Student: The target is a bacterial HTH marR-type domain-containing protein.

Target sequence: MSQPQNKSAVEPAAKTRLRLWLKLLKLSRQIEGELRENFRVEFKTTLPRFDVMAALYRFPEGLRMNELSEALRVSNGNVTGIVDRLVNDSLVTRVAVPGDRRVLRVKLTASGKKEFLQQALQHEGWVDSLLGNVSGDDAELMMELVDKVFSNNSTEQSDT

Starting minibinder: SESLEEIALEAAREIGGAIAKLLPGVDEEELKLFIEEVAELLYPFFKGDDDDDDFDEEDVKYDIQRKIKFFFPKVEFEEIDEVVDDIFSR

Predicted structure:
Amino acid sequence: MSQPQNKSAVEPAAKTRLRLWLKLLKLSRQIEGELRENFRVEFKTTLPRFDVMAALYRFPEGLRMNELSEALRVSNGNVTGIVDRLVNDSLVTRVAVPGDRRVLRVKLTASGKKEFLQQALQHEGWVDSLLGNVSGDDAELMMELVDKVFSNNSTEQSDT
Amino acid sequence: SESLEEIALEAAREIGGAIAKLLPGVDEEELKLFIEEVAELLYPFFKGDDDDDDFDEEDVKYDIQRKIKFFFPKVEFEEIDEVVDDIFSR
């Protein structure tokens, strides 16, 4: 007579966390799919090219190729191909590091910065529209919950 | 016909199979979702609008590498390069 009867009404936390993870994957997939289509239709460009330009925009003095690939979390060989095409399109250039001309950095050209800023403005608007059912307060709460996951890696946070 | 969708799904399954060999015990439902996302990336590449195969291939490889690293962050870049480049070299 010790058969628990209503445990099906409350699922284990591990199963709930798995469902959360799968919902986050679906959300990311849907947002990225819409962004890829919008970049193709509106700018005749791709999300990978936008990602490279966004990274370079954050570092106006440029990045070495290994720094760029690390920032994007893709292999150096793969990002080099994207950069080469952006150079061919005059959106990106390679410049020598002061003091060591054998070391090259990659940076946006003036044209590349102008195009990136136009794309970034539209990208922000697309994300805002796609997340339009999430209030600003709820978005802040979601970010806090995500940060909570990462804080476990430093949970010895208290000096106590 | 449905052959382009089947080709994209087959290529995605080959990538997923390679990942499963690298990661014993990978969750099957997570792997299925990964395969579906990769197939969605590959389908427009195989359907092709026109003429710029080199640009499309590099962009698709970039997207697939990001998906691998996102779903399976313990896979090293060297292994990712091998898995992705093998599919596109056939």

Tutor: Every structure and outcome here is computed, not measured, with effects judged by comparing predicted interfaces.

Student: The first trial changes the binder's Phe55 to Trp and Asp81 to Arg. Phe55 rests against target Arg85, and Asp81 hydrogen-bonds to target Ser75. What happens?

Tutor: Computed binding drops sharply, and the model finds no reliable placement for the binder. Another arginine may suit this arginine-rich surface poorly, but either mutation could be responsible. The starting design remains the parent.

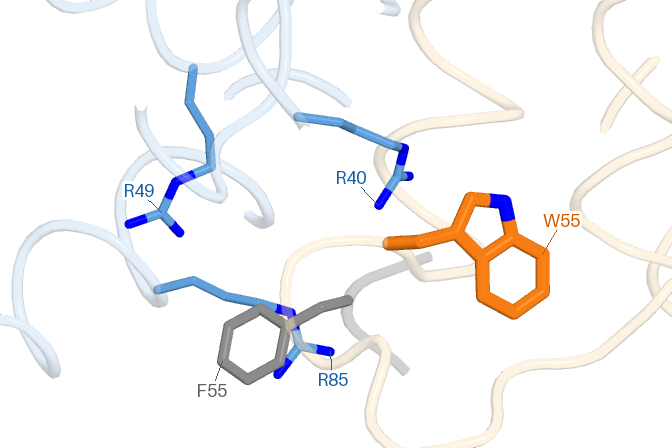
Phe55 to Trp, overlaid on the parent's pose near target Arg40, Arg49 and Arg85, with the old side chain gray, the new one orange and target residues blue. Here and below, any dashes link polar atoms that lie close in one sampled model; the description keeps to bonds found in a majority of the models.

Student: What about Gln65 to Met with Phe71 to Trp? In helix 3, Gln65 hydrogen-bonds to target Ser75 and Phe71 touches target Leu25.

Tutor: This variant is less likely to bind, by the model, and its position is uncertain. Methionine cannot replace glutamine's hydrogen bonds, and tryptophan may be too bulky.

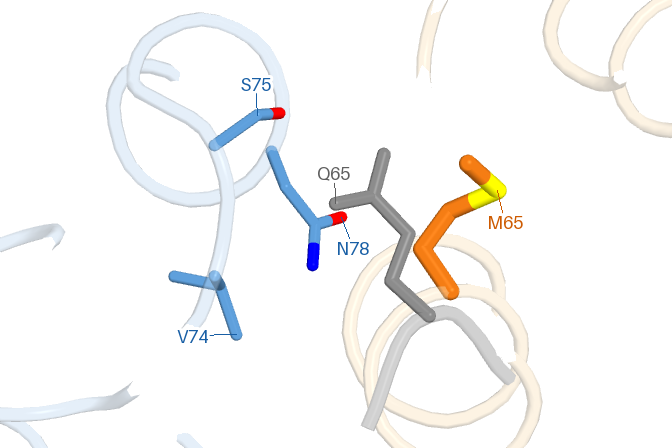
Gln65 to Met, with target Val74, Ser75 and Asn78.

Student: Next come Glu37 to Thr and Asp54 to Glu. Glu37, in helix 2, lies against target Arg29, while loop residue Asp54 has a backbone hydrogen bond with target Arg85.

Tutor: Computed binding goes up, making this the parent. Thr37 only grazes the target's Arg29 and Glu54 has no lasting partner, so the contacts don't explain the gain.

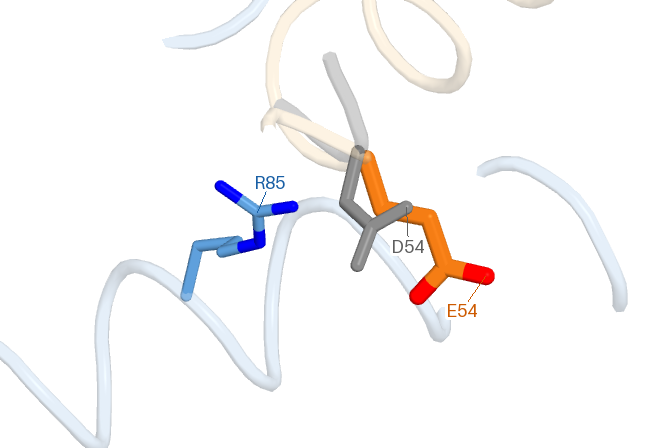
Asp54 to Glu, with target Arg85.

Student: And Glu36 to Ala with Glu54 to Gln? Glu36 forms a salt bridge with target Arg29; Glu54 is free.

Tutor: Computed binding goes down. Gln54 reaches target Arg40, but Ala36 hardly meets target Arg29. Losing that bridge and two negative charges beside a positive surface plausibly costs more than the new contact returns.

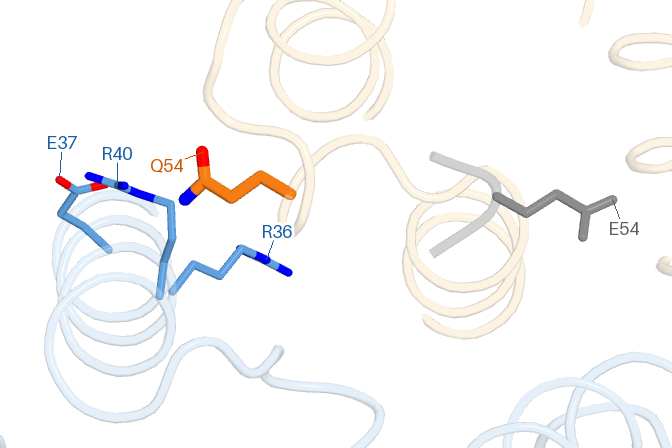
Glu54 to Gln, with target Arg36, Glu37 and Arg40.

Student: How about Asp53 to Phe and Asp59 to Trp? Asp53 brushes target Arg85, and Asp59 hydrogen-bonds to target Thr46.

Tutor: By the model, the binder is far less likely to bind, and no dependable pose emerges. Large rings probably fit badly where small acids faced polar and basic neighbours.

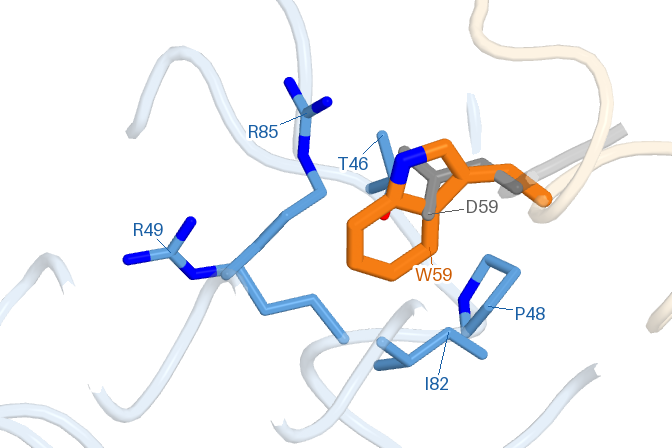
Asp59 to Trp, with target Thr46, Pro48, Arg49 and Arg85.

Student: Suppose we change Thr37 to Lys and Glu54 to Tyr. Thr37 just reaches target Arg29, and Glu54 has no regular contact.

Tutor: Computed binding falls. Yet Tyr54 meets target Arg40, Lys44 and Arg49, and the binder's Asp56 and Asp59 gain salt bridges to that Arg49. Those additions don't account for a decline, though Lys37 may be repelled by target Arg29.

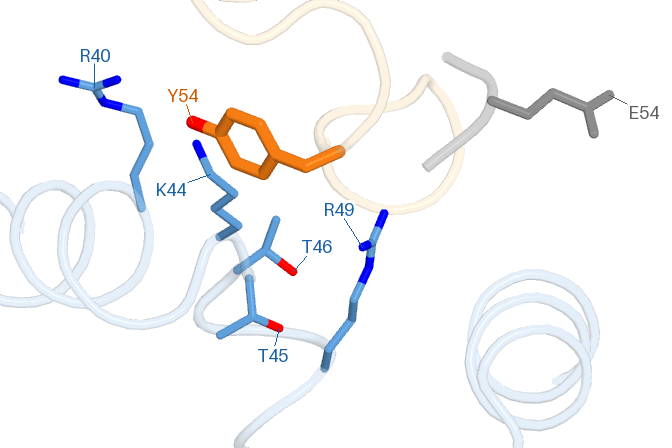
Glu54 to Tyr, with target Arg40, Lys44 and Arg49.

Student: What of Phe55 to Leu with Asp56 to Pro? Neither loop residue holds a consistent target contact in this parent.

Tutor: The model rates this more likely to bind, and both mutations carry forward. Pro56 settles against target Arg85, while Leu55 skims target Thr46. Proline restricts the backbone, so it may steady the loop leading into helix 3.

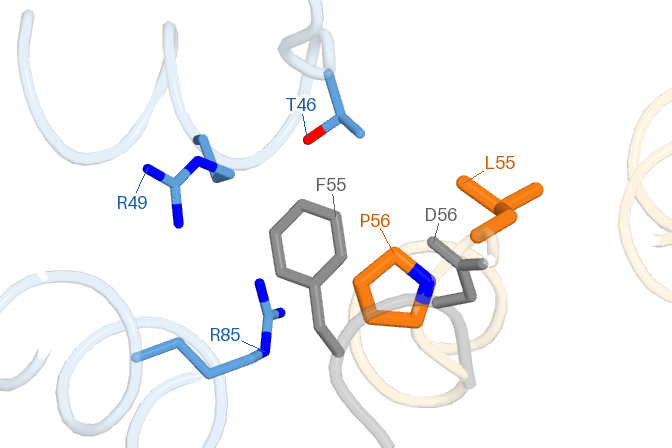
Asp56 to Pro and Phe55 to Leu, with target Thr46, Arg49 and Arg85.

Student: Now Glu30 to Leu and Tyr62 to Asn. Glu30 hydrogen-bonds to target Trp21. Tyr62 nestles among target Pro48, Leu72, Val74 and Ile82 and hydrogen-bonds to target Asp51.

Tutor: Computed binding goes down steeply. Leu30 touches target Leu22 but loses its hydrogen bond. Asn62 bonds to target Asn78, yet no longer reaches the target's Leu72, Val74 or Asp51. Tyrosine likely suits this pocket because its ring fills the greasy space while its hydroxyl meets the acid, though the loss may be shared with position 30.

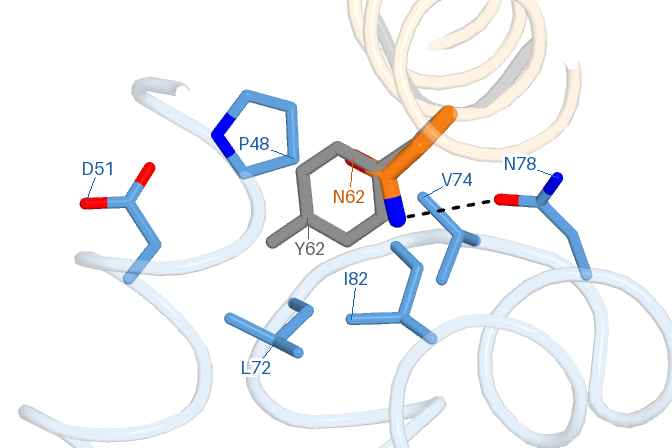
Tyr62 to Asn, with target Pro48, Asp51, Leu72, Val74, Asn78 and Ile82.

Student: Then Asp51 to Glu with Phe77 to Asp? The binder's Asp51 has no stable partner, and Phe77, in helix 4, leans on target Arg73 and Val74.

Tutor: Computed binding is about unchanged, so the parent stays. Neither new residue keeps a target contact, suggesting that Phe77's packing is dispensable.

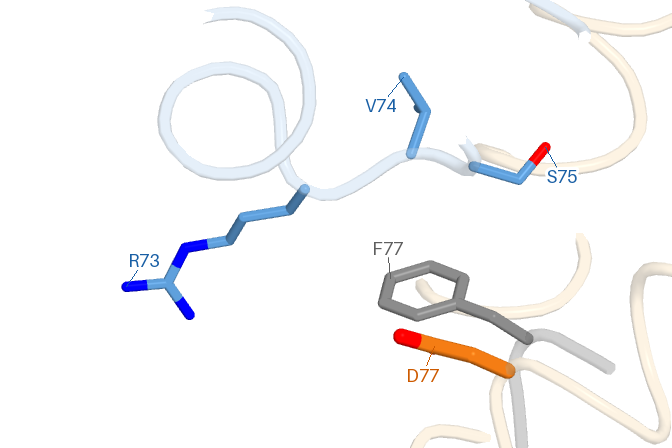
Phe77 to Asp, with target Arg73, Val74 and Ser75.

Student: What do Glu58 to Pro and Gln65 to Thr do? Glu58 touches target Asn78 and Gly81 and pairs with target Arg85. Gln65 contacts target Val74 and Ser75.

Tutor: The model finds this about as likely to bind, and the parent is kept. Pro58 retains only target Gly81, while Thr65 hydrogen-bonds to target Asn78 instead. The salt bridge appears expendable here, and position 65 may accept another polar partner.

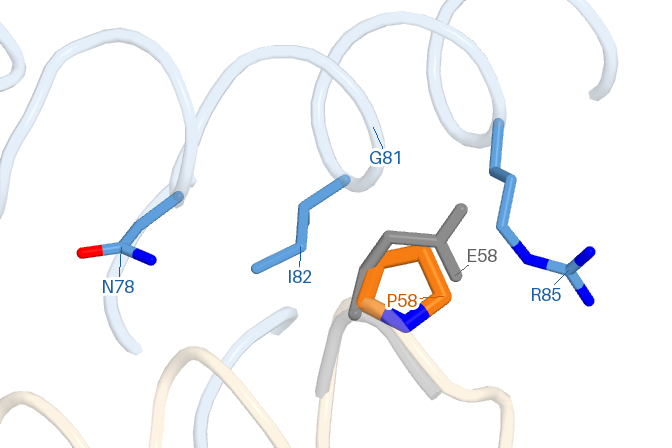
Glu58 to Pro, with target Asn78, Gly81 and Arg85.

Student: Consider Thr37 to Leu and Leu55 to Asp. Thr37 now rests on target Arg29, and Leu55 lightly touches target Thr46.

Tutor: There is a large fall in computed binding. Leu37 adds target Leu25, and Asp55 grazes target Arg85. However, the binder's Glu30 loses target Trp21, and its Leu33 loses target Lys26 and Arg29. The larger residue at 37 may nudge helix 2 out of place.

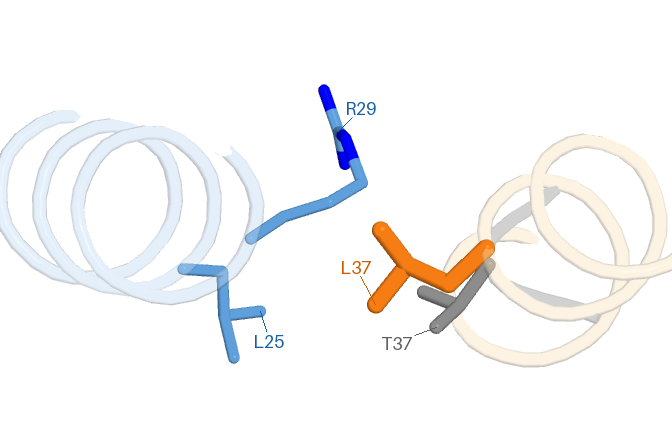
Thr37 to Leu, with target Leu25 and Arg29.

Student: And Leu33 to Phe with Glu40 to Ile? In helix 2, Leu33 lies across target Leu25, Lys26 and Arg29, and Glu40 forms a salt bridge with that arginine.

Tutor: Computed binding rises, and this becomes the parent. Phe33 covers the same three residues, Ile40 packs against target Arg29, and Thr37 gains a hydrogen bond to it. Lysine and arginine have long hydrocarbon stems, so covering them may outweigh a lost bridge. Neither mutation can be credited alone.

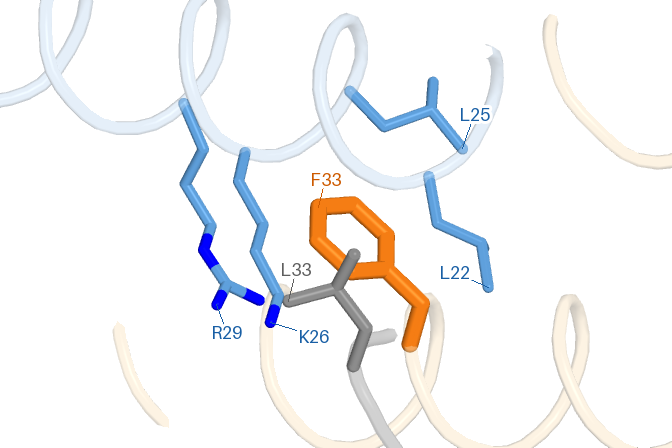
Leu33 to Phe, with target Leu25, Lys26 and Arg29.

Student: What follows from Pro56 to Arg and Asp59 to Glu? Pro56 contacts target Arg85; Asp59 hydrogen-bonds to target Thr46 and touches target Pro48.

Tutor: The variant is much less likely to bind, by the model. Arg56 puts positive charge beside target Arg85, and Glu59 reaches target Arg49 but loses the hydrogen bond. Repulsion and poorer bonding geometry could both contribute.

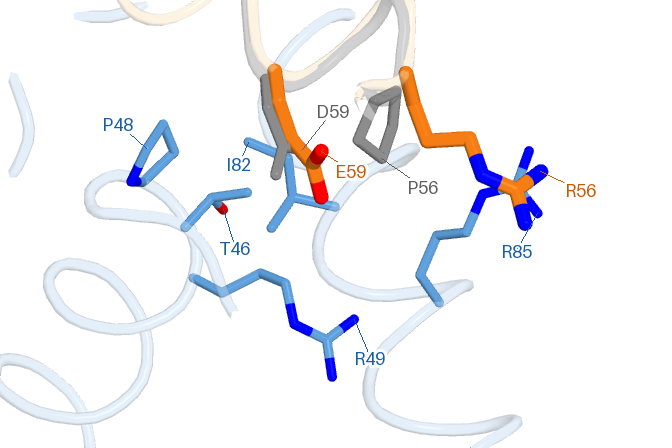
Asp59 to Glu and Pro56 to Arg, with target Thr46, Pro48, Arg49 and Arg85.

Student: How about Pro44 to Phe and Gln65 to Phe? Pro44, in helix 2, has no steady contact. Gln65 touches target Val74 and Asn78 and hydrogen-bonds to target Ser75.

Tutor: Computed binding drops a long way. Phe44 finds no partner, Phe65 keeps only target Asn78, and the binder's Tyr62 loses its bond to target Asp51. This fits a preference for polarity at 65, although replacing proline could also reshape helix 2.

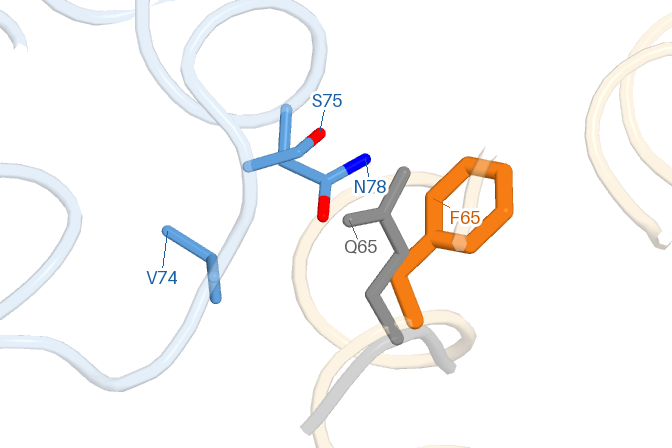
Gln65 to Phe, with target Val74, Ser75 and Asn78.

Student: And Pro44 to Phe with Glu58 to Ser? Pro44 is again unengaged, and Glu58 has its contacts with target Asn78, Gly81 and Arg85.

Tutor: By the model, binding becomes far less likely. Ser58 still touches target Gly81 and hydrogen-bonds to target Arg85, but the binder's Ile40 loses target Arg29. Since Pro58 was tolerated and both Phe44 variants fall sharply, suspicion points to Phe44, though it is never tested alone.

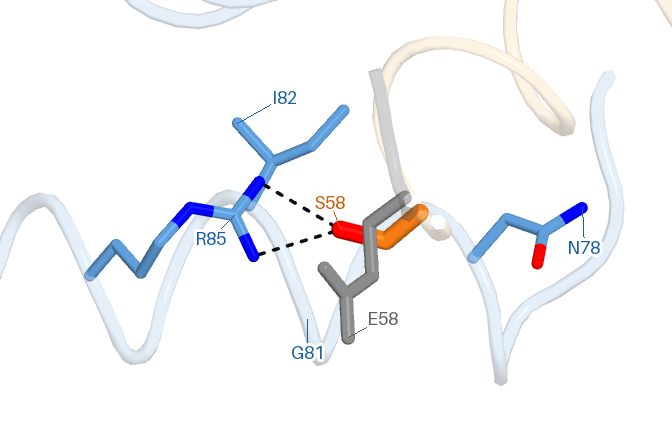
Glu58 to Ser, with target Asn78, Gly81 and Arg85.

Student: What about Gly48 to Trp and Asp63 to Glu? Gly48 is a loop residue without a partner. Asp63 pairs with target Arg36 and touches target Pro48.

Tutor: Computed binding holds about level, leaving the parent in place. Glu63 preserves both contacts, so either acid seems to serve. Trp48 meets target Arg40 with no evident benefit.

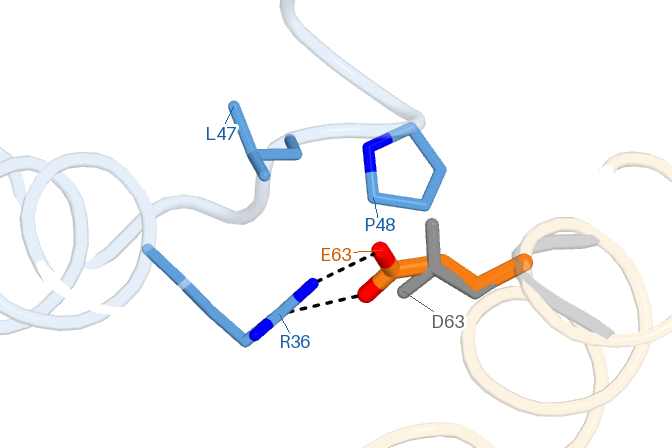
Asp63 to Glu, with target Arg36, Leu47 and Pro48.

Student: Which design comes out best?

Tutor: The one carrying Leu33 to Phe, Glu37 to Thr, Glu40 to Ile, Asp54 to Glu, Phe55 to Leu and Asp56 to Pro. By the model, it is far more likely to bind than the start, and its interface is confidently predicted.

Final sequence: SESLEEIALEAAREIGGAIAKLLPGVDEEELKFFIETVAILLYPFFKGDDDDDELPEEDVKYDIQRKIKFFFPKVEFEEIDEVVDDIFSR

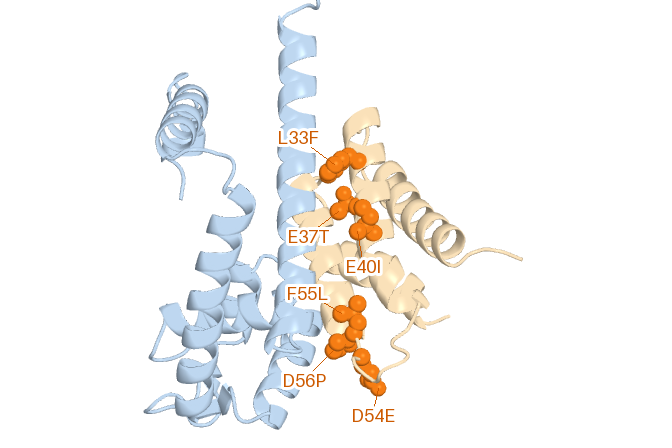
The final complex, with the target pale blue, the binder pale orange and side chains differing from the start as orange spheres.

Student: So what does this target want from a binder?

Tutor: Mutations came in pairs, so single-position lessons are inferences. On binder helix 2, the predictions favor surrounding target Arg29 with hydrophobic Phe33 and Ile40, a small polar Thr37 and an acidic Glu36, with Glu30 bonding to target Trp21.

On helix 3, they favor Tyr62 in the pocket beside target Asp51, Asp59 against target Thr46, an acid at 63 for target Arg36, and a polar residue at 65 near target Ser75 and Asn78. The binder's Phe70 and Phe71 cover target Leu25, and Leu55 with Pro56 suits the loop.

They disfavor positive charge beside the target's arginines, shrinking Tyr62, hydrophobic replacements at 59 or 65, and phenylalanine at 44. Extra contacts alone do not reliably raise computed binding.